# Fitting a nanobody to a UPF0033 domain

How can a binder grip a surface that combines exposed backbone, nonpolar side chains and acidic residues? Backbone groups need well-aimed hydrogen bonds, nonpolar groups need a close fit, and charges are costly to bury without a partner. The site considered here, on a UPF0033 domain-containing protein from Alphaproteobacteria, posed all of these problems.

Target sequence: MTARHRHFLDATGLVCPLPVLRARKVLQHMPEGAMLCITVTDDKAPRDFEDFCRDGGHKLESVTPVMDGIEIVILCGPKPPEEKEIAR

Starting binder, a 122-residue nanobody (VHH): QVQLVESGGGSVQAGGSLRLSCAASGSISKIIAMGWYRQAPGKQRELVAAILWNGNTNYADFVKGRFTISRDNAKNTVYLQMNSLKPEDTAVYYCKALVRLAGGGLPPADYWGQGTQVTVSS

Modelled complex:
């Protein structure tokens, strides 16, 4: 039993880069440590998510077959510094 | 343009074993996932076991180590070894595959077999 908050994203039928773009928007609004469960049907998506997680500081927890496709589970990483950045 | 042909179903006594096979044929560029689903009378179809092209698997909780999914990439075939069968395993077992078709341009799509009956008697 997980007590951790889970978000769900249906990205079935979408092709690269759309699943990652959708997931990025959802993750922007998720707290660190929450999990995003994404369903995809594009077999290139797991590699795209691997790269996305590496670059964005998220953790790719699992890639598994499910009824409607492939489930990708991402653990939301630390948020980047908020908008206090000084414009250059 | 893709056909899935199941085999290996039948009747066994409780505690027995069966091995299901499902072969995919047709205009296939890549089989992304294959798996087994079952439907007992009066129930909804449910996942039993599935496997991705990279070997990752998913088993339903009720399997509890009794079933093993495997595949033969050369033959586009998936197997379900079913051990320690129980009467509640009685169902029609369906093969499903998520397939990218040859020729390109289309997103991957699901294909289903016609199903094979498994009956487990006490």
């Amino acid at each position: 039993m997980t007590a951790r908050h889970r978000h769900f994203l249906d990205a079935t039928g979408l092709v690269c880069p759309l699943p990652v773009l959708r997931a990025r928007k959802v993750l922007q609004h998720m707290p660190e440590g929450a999990m995003l469960c994404i369903t995809v049907t594009d077999d290139k998506a797991p590699r795209d998510f691997e790269d996305f997680c590496r670059d964005g500081g998220h953790k790719l927890e699992s890639v598994t077959p499910v009824m409607d496709g492939i489930e990708i589970v991402i653990l939301c990483g630390p948020k980047p510094p908020e908008e206090k950045e000084i414009a250059r | 343009q893709v056909q899935l042909v199941e085999s290996g179903g039948g009747s066994v006594q409780a505690g027995g074993s069966l091995r299901l096979s499902c072969a995919a044929s047709g205009s296939i560029s890549k089989i992304i996932a294959m798996g087994w689903y079952r439907q007992a009378p009066g129930k909804q179809r449910e996942l039993v076991a599935a496997i991705l092209w990279n070997g990752n698997t998913n088993y339903a909780d009720f399997v509890k180590g009794r079933f093993t999914i495997s595949r033969d990439n050369a033959k586009n075939t998936v197997y379900l070894q079913m051990n320690s069968l129980k009467p509640e395993d009685t169902a029609v077992y369906y093969c499903k595959a998520l397939v990218r078709l040859a020729g390109g341009g289309l997103p991957p799509a699901d294909y289903w077999g016609q199903g094979t009956q498994v009956t487990v008697s006490s």

All structures and outcomes below are computed predictions, and none was tested experimentally. Residues are numbered sequentially along each chain, without an antibody numbering scheme.

In the starting model, the binder's CDR2 loop lay against the target strand around Pro65, while CDR1 and CDR3 reached the target loop containing Asp43. Each variant was made from the baseline, meaning the best design up to that point, and compared with it.

## 1. Ala33Gln

The binder's Ala33, in CDR1, had no consistent contact with the target. The modeled complex suggested that Ala33Gln tightened binding considerably, and this variant became the baseline.

Gln33 packed against target Pro65 and hydrogen-bonded to the backbone of target Gly69. Glutamine probably supplied the reach that alanine lacked, with a slim stem to lie against the proline and an amide tip to meet the backbone.

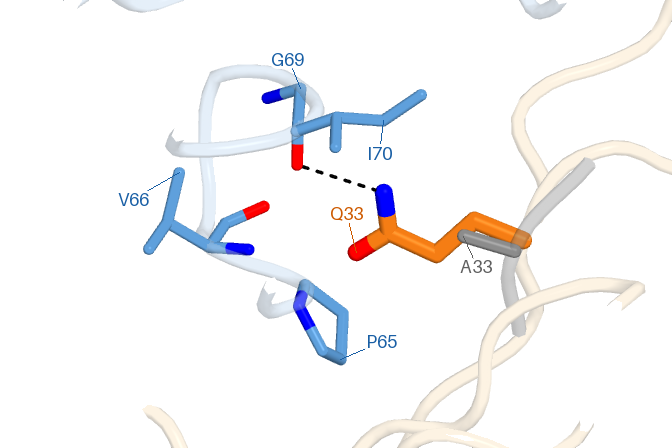
Ala33Gln near target Pro65, Val66, Gly69 and Ile70, with the old side chain in gray, the new one in orange and target residues in blue. Each close-up shows one of several predicted models, with close polar atoms joined by dashes; the text goes by what most predictions agree on, which may be fewer bonds.

## 2. Thr57Trp

The binder's Thr57, in CDR2, only grazed target Thr64 and Pro65. Thr57Trp appeared to have essentially no effect on predicted binding, and the baseline stayed as it was.

Tryptophan was just as marginal a partner for those residues, and binder Leu52 lost its contact with target Val63. The side chain at 57 probably pointed away from the interface, where added bulk would gain little.

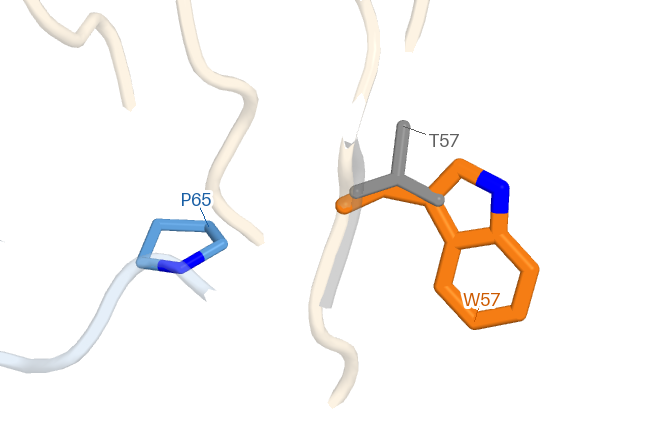
Thr57Trp beside target Pro65.

## 3. Asn58Tyr

The binder's Asn58, in CDR2, packed against target Pro65 and hydrogen-bonded to its backbone. For Asn58Tyr, the prediction was sharply reduced binding, so asparagine stayed.

The variant could not be placed reliably on the target. Tyrosine can form hydrogen bonds too, but its hydroxyl sits beyond a rigid ring, probably too far out to replace the short amide.

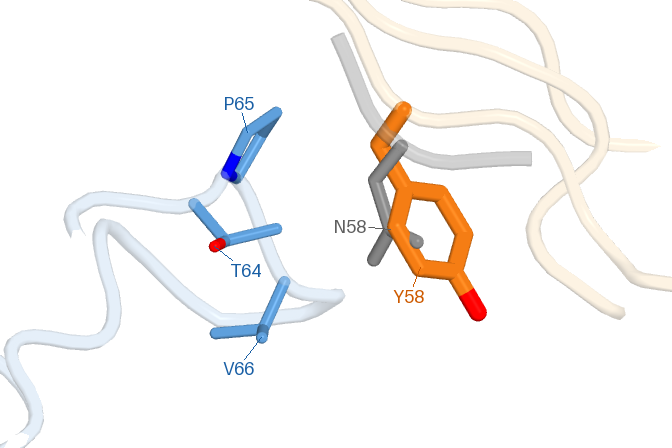
Asn58Tyr with target Thr64, Pro65 and Val66.

## 4. Arg100Ser

The binder's Arg100, in CDR3, formed salt bridges with target Asp42 and Asp43. Arg100Ser left predicted binding about unchanged and was not carried forward.

Serine made no lasting target contact, but binder Trp53 gained packing on target Ile70, and binder Trp112 on target Met67. Those gains may have offset the loss. Exposed salt bridges can also be worth less than they look, because water competes for both charges.

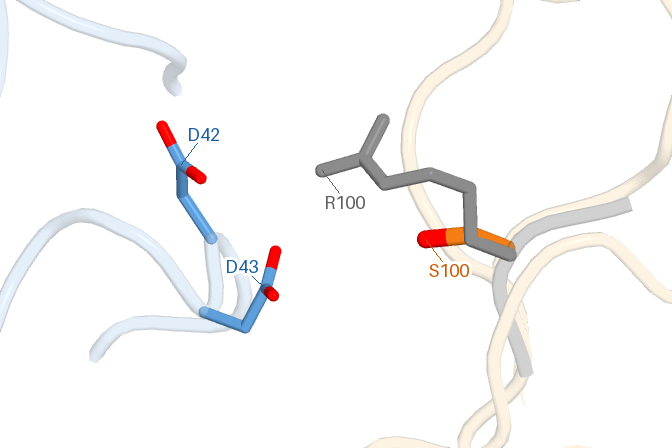
Arg100Ser with target Asp42 and Asp43.

## 5. Ile51Tyr

The binder's Ile51, in CDR2, brushed only lightly against target Pro65. Ile51Tyr was predicted to be strongly affinity-lowering and was set aside.

No dependable binding pose emerged, which the loss of so faint a contact would not explain. This residue usually faces into a nanobody's core, so a larger ring may have disturbed the support for CDR2.

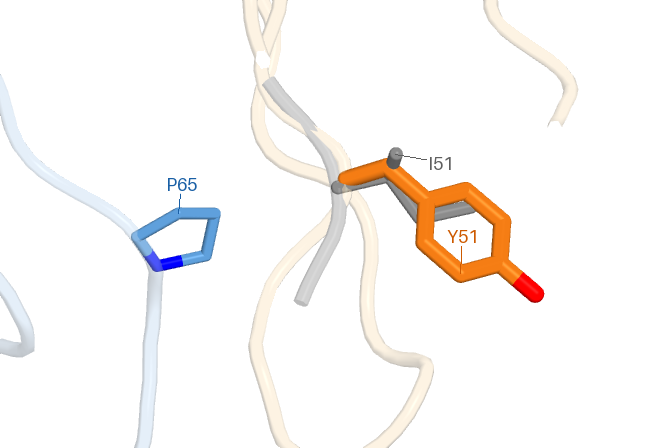
Ile51Tyr, overlaid on the baseline pose, near target Pro65.

## 6. Ile32Lys

The binder's Ile32, in CDR1, packed against target Asp43 and Ile70. Introducing Ile32Lys greatly lowered the predicted affinity, and isoleucine was retained.

The model gave no trustworthy arrangement of the complex. A positive charge near an aspartate might seem attractive, but this position also bordered a nonpolar side chain. Lysine probably sacrificed compact packing and brought a charge into a partly buried space.

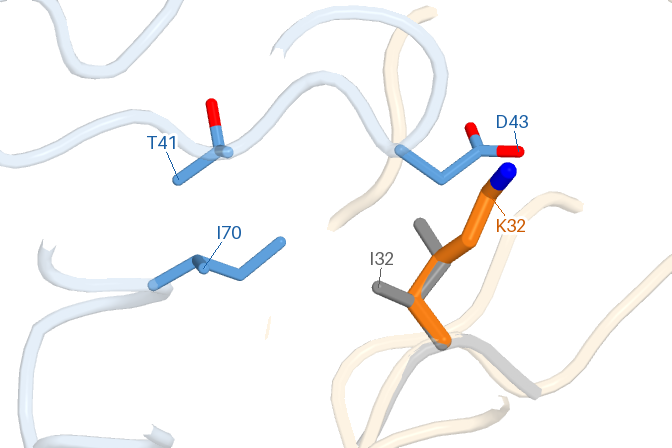
Ile32Lys, overlaid on the baseline pose, with target Thr41, Asp43 and Ile70.

## 7. Leu98Pro

The binder's Leu98, in CDR3, rested against target Thr41. Modeling suggested that Leu98Pro loosened binding severely, so the baseline was kept.

The variant's position on the target was uncertain. Proline shortens the side chain, removes the backbone NH and restricts the chain's geometry, so it may have both lost the packing and distorted CDR3.

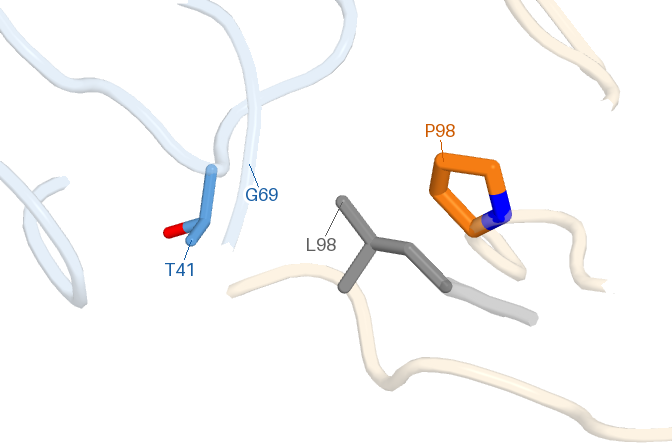
Leu98Pro with target Thr41 and Gly69.

## 8. Leu52Thr

The binder's Leu52, in CDR2, packed against target Val63, Thr64, Pro65 and Ile70. Leu52Thr appeared in the prediction to impair binding badly and was discarded.

No convincing complex was obtained. Threonine is shorter and more polar than leucine, and probably left this largely nonpolar patch poorly covered.

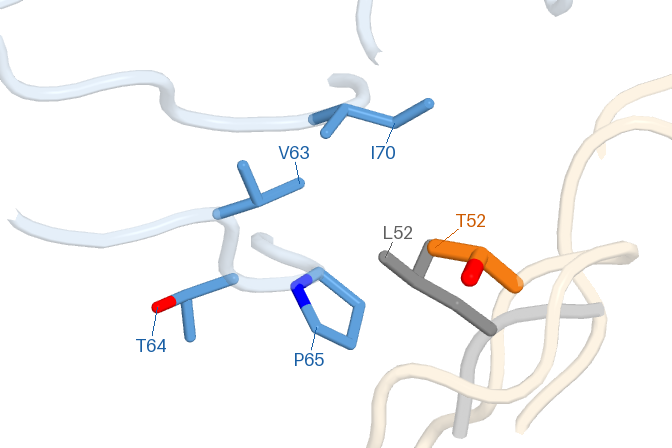
Leu52Thr with target Val63, Thr64, Pro65 and Ile70.

## 9. Trp53Tyr

The binder's Trp53, in CDR2, packed against target Asp43 in the baseline, although it had lain against target Pro46 and Ile70 in the starting model. The prediction for Trp53Tyr was enhanced binding, and it joined Ala33Gln in the new baseline.

Tyr53 hydrogen-bonded to the backbone of target Asp43. Nearby, binder Asn58 gained packing on target Thr64, while binder Leu52 lost contact with target Val63 and Thr64. A smaller ring with a hydroxyl probably suited this polar edge better, although the neighboring shifts may also have mattered.

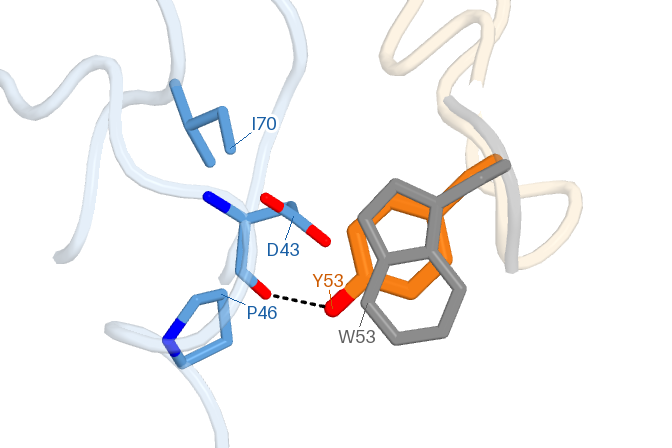
Trp53Tyr with target Asp43, Pro46 and Ile70.

## 10. Arg100Asn

In the updated baseline, binder Arg100 still formed salt bridges with target Asp42 and Asp43. Arg100Asn markedly weakened predicted binding, and arginine stayed.

Asn100 hydrogen-bonded to target Asp43, and binder Leu52 regained contact with target Val63. Lost charge alone could not account for the result, since serine had been tolerated here. The Trp53 packing gained in the serine variant was no longer available, so the background may have mattered, but the contacts did not settle the question.

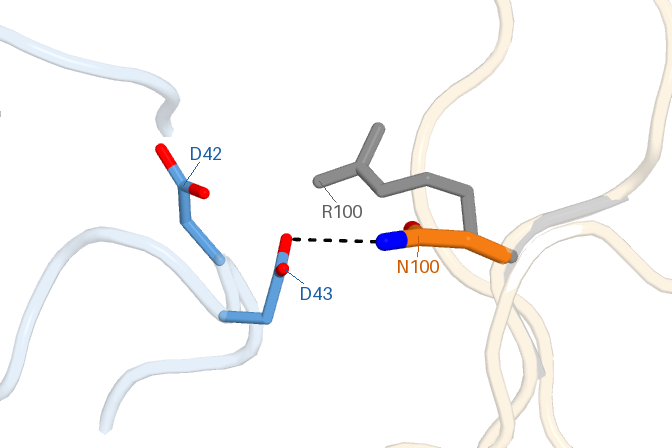
Arg100Asn with target Asp42 and Asp43.

## 11. Asn58Arg

Binder Asn58 now packed against target Thr64 and Pro65 and kept its hydrogen bond to the Pro65 backbone. Asn58Arg was classed as strongly affinity-lowering in the prediction and was not adopted.

As with tyrosine, no reliable pose was found. Both replacements can donate hydrogen bonds, but both are much longer than asparagine, which suggested that the position needed a short polar group close to the strand.

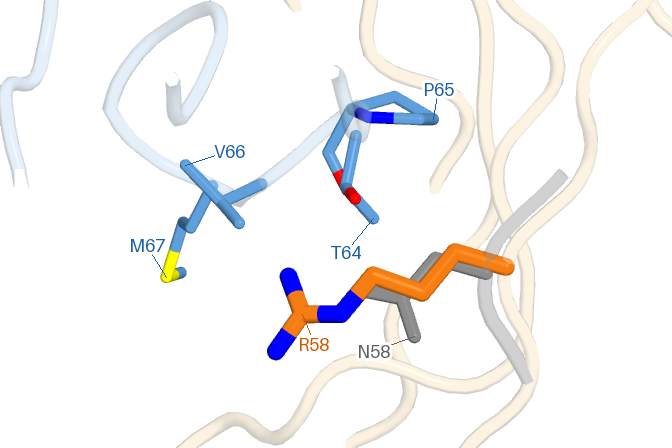
Asn58Arg, overlaid on the baseline pose, with target Thr64, Pro65, Val66 and Met67.

## 12. Asp110Ser

The binder's Asp110, in CDR3, made only a glancing contact with target Met67. Introducing Asp110Ser raised the predicted affinity, and the baseline now carried Ala33Gln + Trp53Tyr + Asp110Ser.

Ser110 had no persistent target contact, so direct interactions did not explain the gain. Removing a negative charge may have helped near an acidic target surface, or CDR3 may have settled differently.

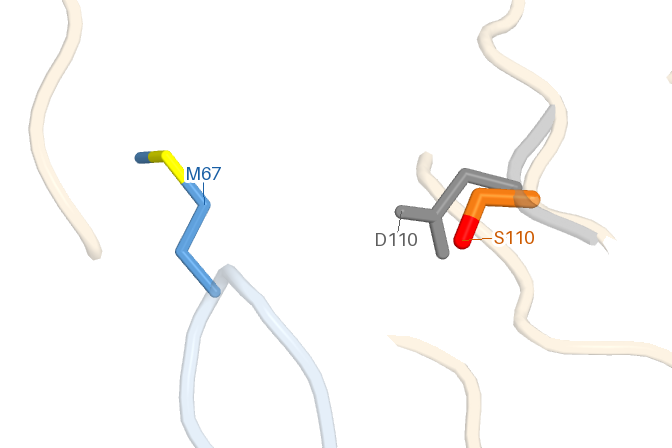
Asp110Ser near target Met67.

## 13. Leu52Val

At this stage, binder Leu52 packed against target Pro65 and Ile70. The modeled complex suggested that Leu52Val loosened binding, and leucine was kept.

Valine touched the same target residues, but being shorter it probably filled the space less well. Its penalty was milder than that of the similarly sized threonine on an earlier baseline, consistent with both length and nonpolar character mattering.

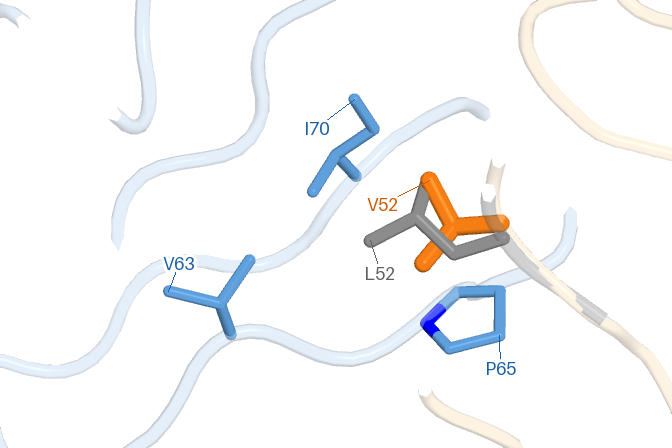
Leu52Val with target Val63, Pro65 and Ile70.

## 14. Ile32Val

Binder Ile32 packed against target Asp43 in the current baseline. Ile32Val appeared to have little effect on modeled binding and was not taken up.

Val32 contacted target Asp43 and Ile70, while binder Leu52 gained packing on target Val63 and binder Pro107 on target Val15. On the other hand, binder Tyr53 lost its backbone hydrogen bond, and binder Arg100 came close to the like-charged target Lys44. These changes may have canceled out. Unlike lysine, valine preserved the compact, nonpolar character of the position.

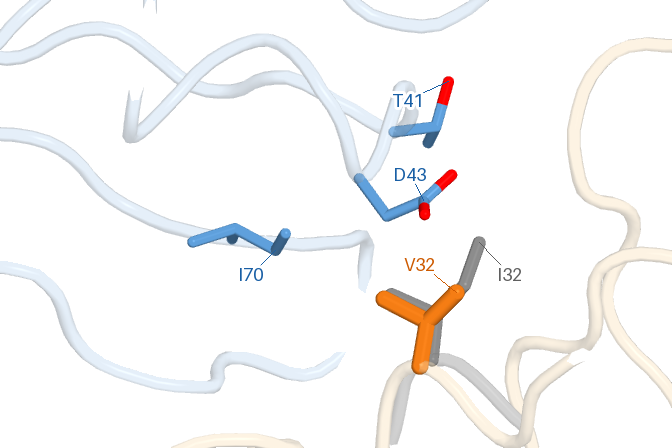
Ile32Val with target Thr41, Asp43 and Ile70.

## 15. Leu52Trp

Binder Leu52 remained in contact with target Pro65 and Ile70. The prediction for Leu52Trp was greatly reduced binding, leaving the baseline in place.

The variant had no well-defined pose. Tryptophan was probably too bulky to fit against the strand. Together with threonine and valine, it pointed to a narrow size preference that leucine met.

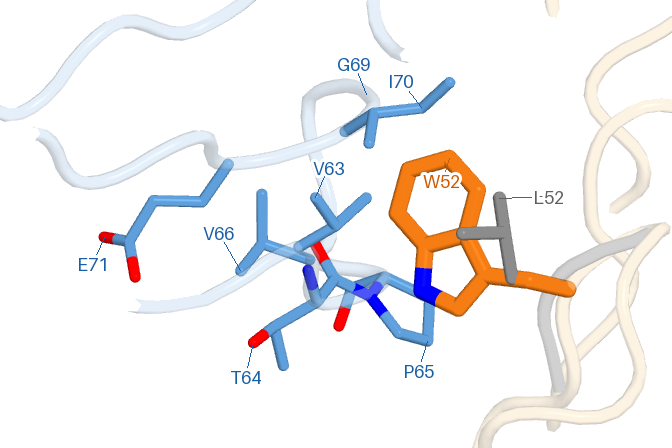
Leu52Trp, overlaid on the baseline pose, with target Val63 to Val66 and Gly69 to Glu71.

## 16. Gln33Tyr

Binder Gln33 packed against target Pro65 and by now hydrogen-bonded to the backbone of both target Val66 and Gly69. Gln33Tyr weakened predicted binding substantially, so glutamine stayed.

The complex could not be modeled with confidence. A rigid ring probably crowded the site and could not reproduce the amide's hydrogen bonds. The earlier gain over alanine therefore seemed to reflect glutamine's shape and chemistry as well as its size.

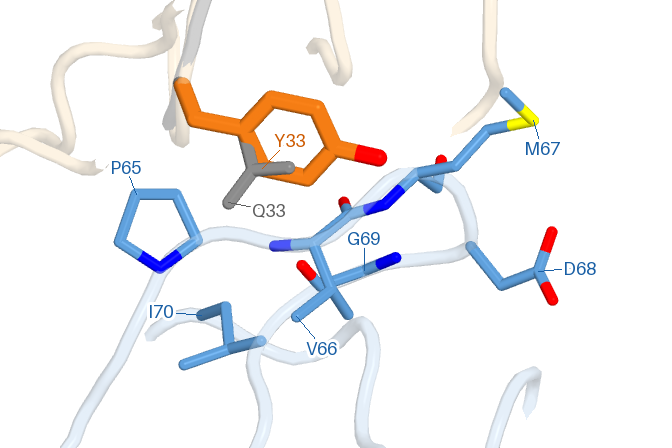
Gln33Tyr, overlaid on the baseline pose, with target residues Pro65 to Ile70.

## The resulting design

The best design overall was Ala33Gln + Trp53Tyr + Asp110Ser. It was predicted to bind far better than the starting nanobody, and its interface was modeled with confidence.

Final sequence: QVQLVESGGGSVQAGGSLRLSCAASGSISKIIQMGWYRQAPGKQRELVAAILYNGNTNYADFVKGRFTISRDNAKNTVYLQMNSLKPEDTAVYYCKALVRLAGGGLPPASYWGQGTQVTVSS

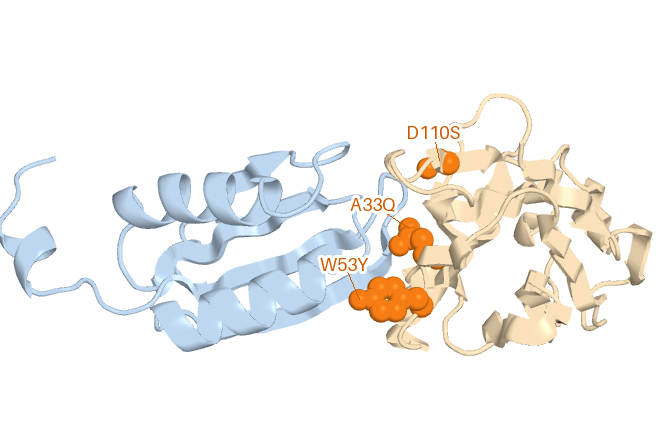
The whole final complex, with the target in pale blue, the binder in pale orange and the side chains that differ from the start as orange spheres.

## What this target wants from a binder

The predictions favored polar side chains of the right length to meet exposed target backbone: glutamine at binder position 33 for target Val66 and Gly69, asparagine at 58 for target Pro65, and tyrosine at 53 for target Asp43. Binder Asn56 and Lys96 also bonded to backbone, at target Val63 and Met67 respectively, but were never varied.

For packing, they favored leucine at binder position 52 against target Pro65 and Ile70, isoleucine or valine at 32, and leucine over proline at 98 against target Thr41. Binder Tyr37 and Ala50, also never varied, covered target Met67 and Pro65.

At the target's acidic loop, binder Lys30 and Arg100 supplied salt bridges. Arginine was the safer predicted choice at 100, although serine was tolerated on an earlier baseline. Serine was preferred to aspartate at binder position 110.

The predictions argued against bulky replacements at binder positions 33, 51, 52 and 58, shorter side chains at 52, lysine at 32, proline at 98 and asparagine at 100. Extra bulk at 57 gained nothing. Overall, they favored closely fitted nonpolar side chains surrounded by well-placed hydrogen bonds to the target's backbone.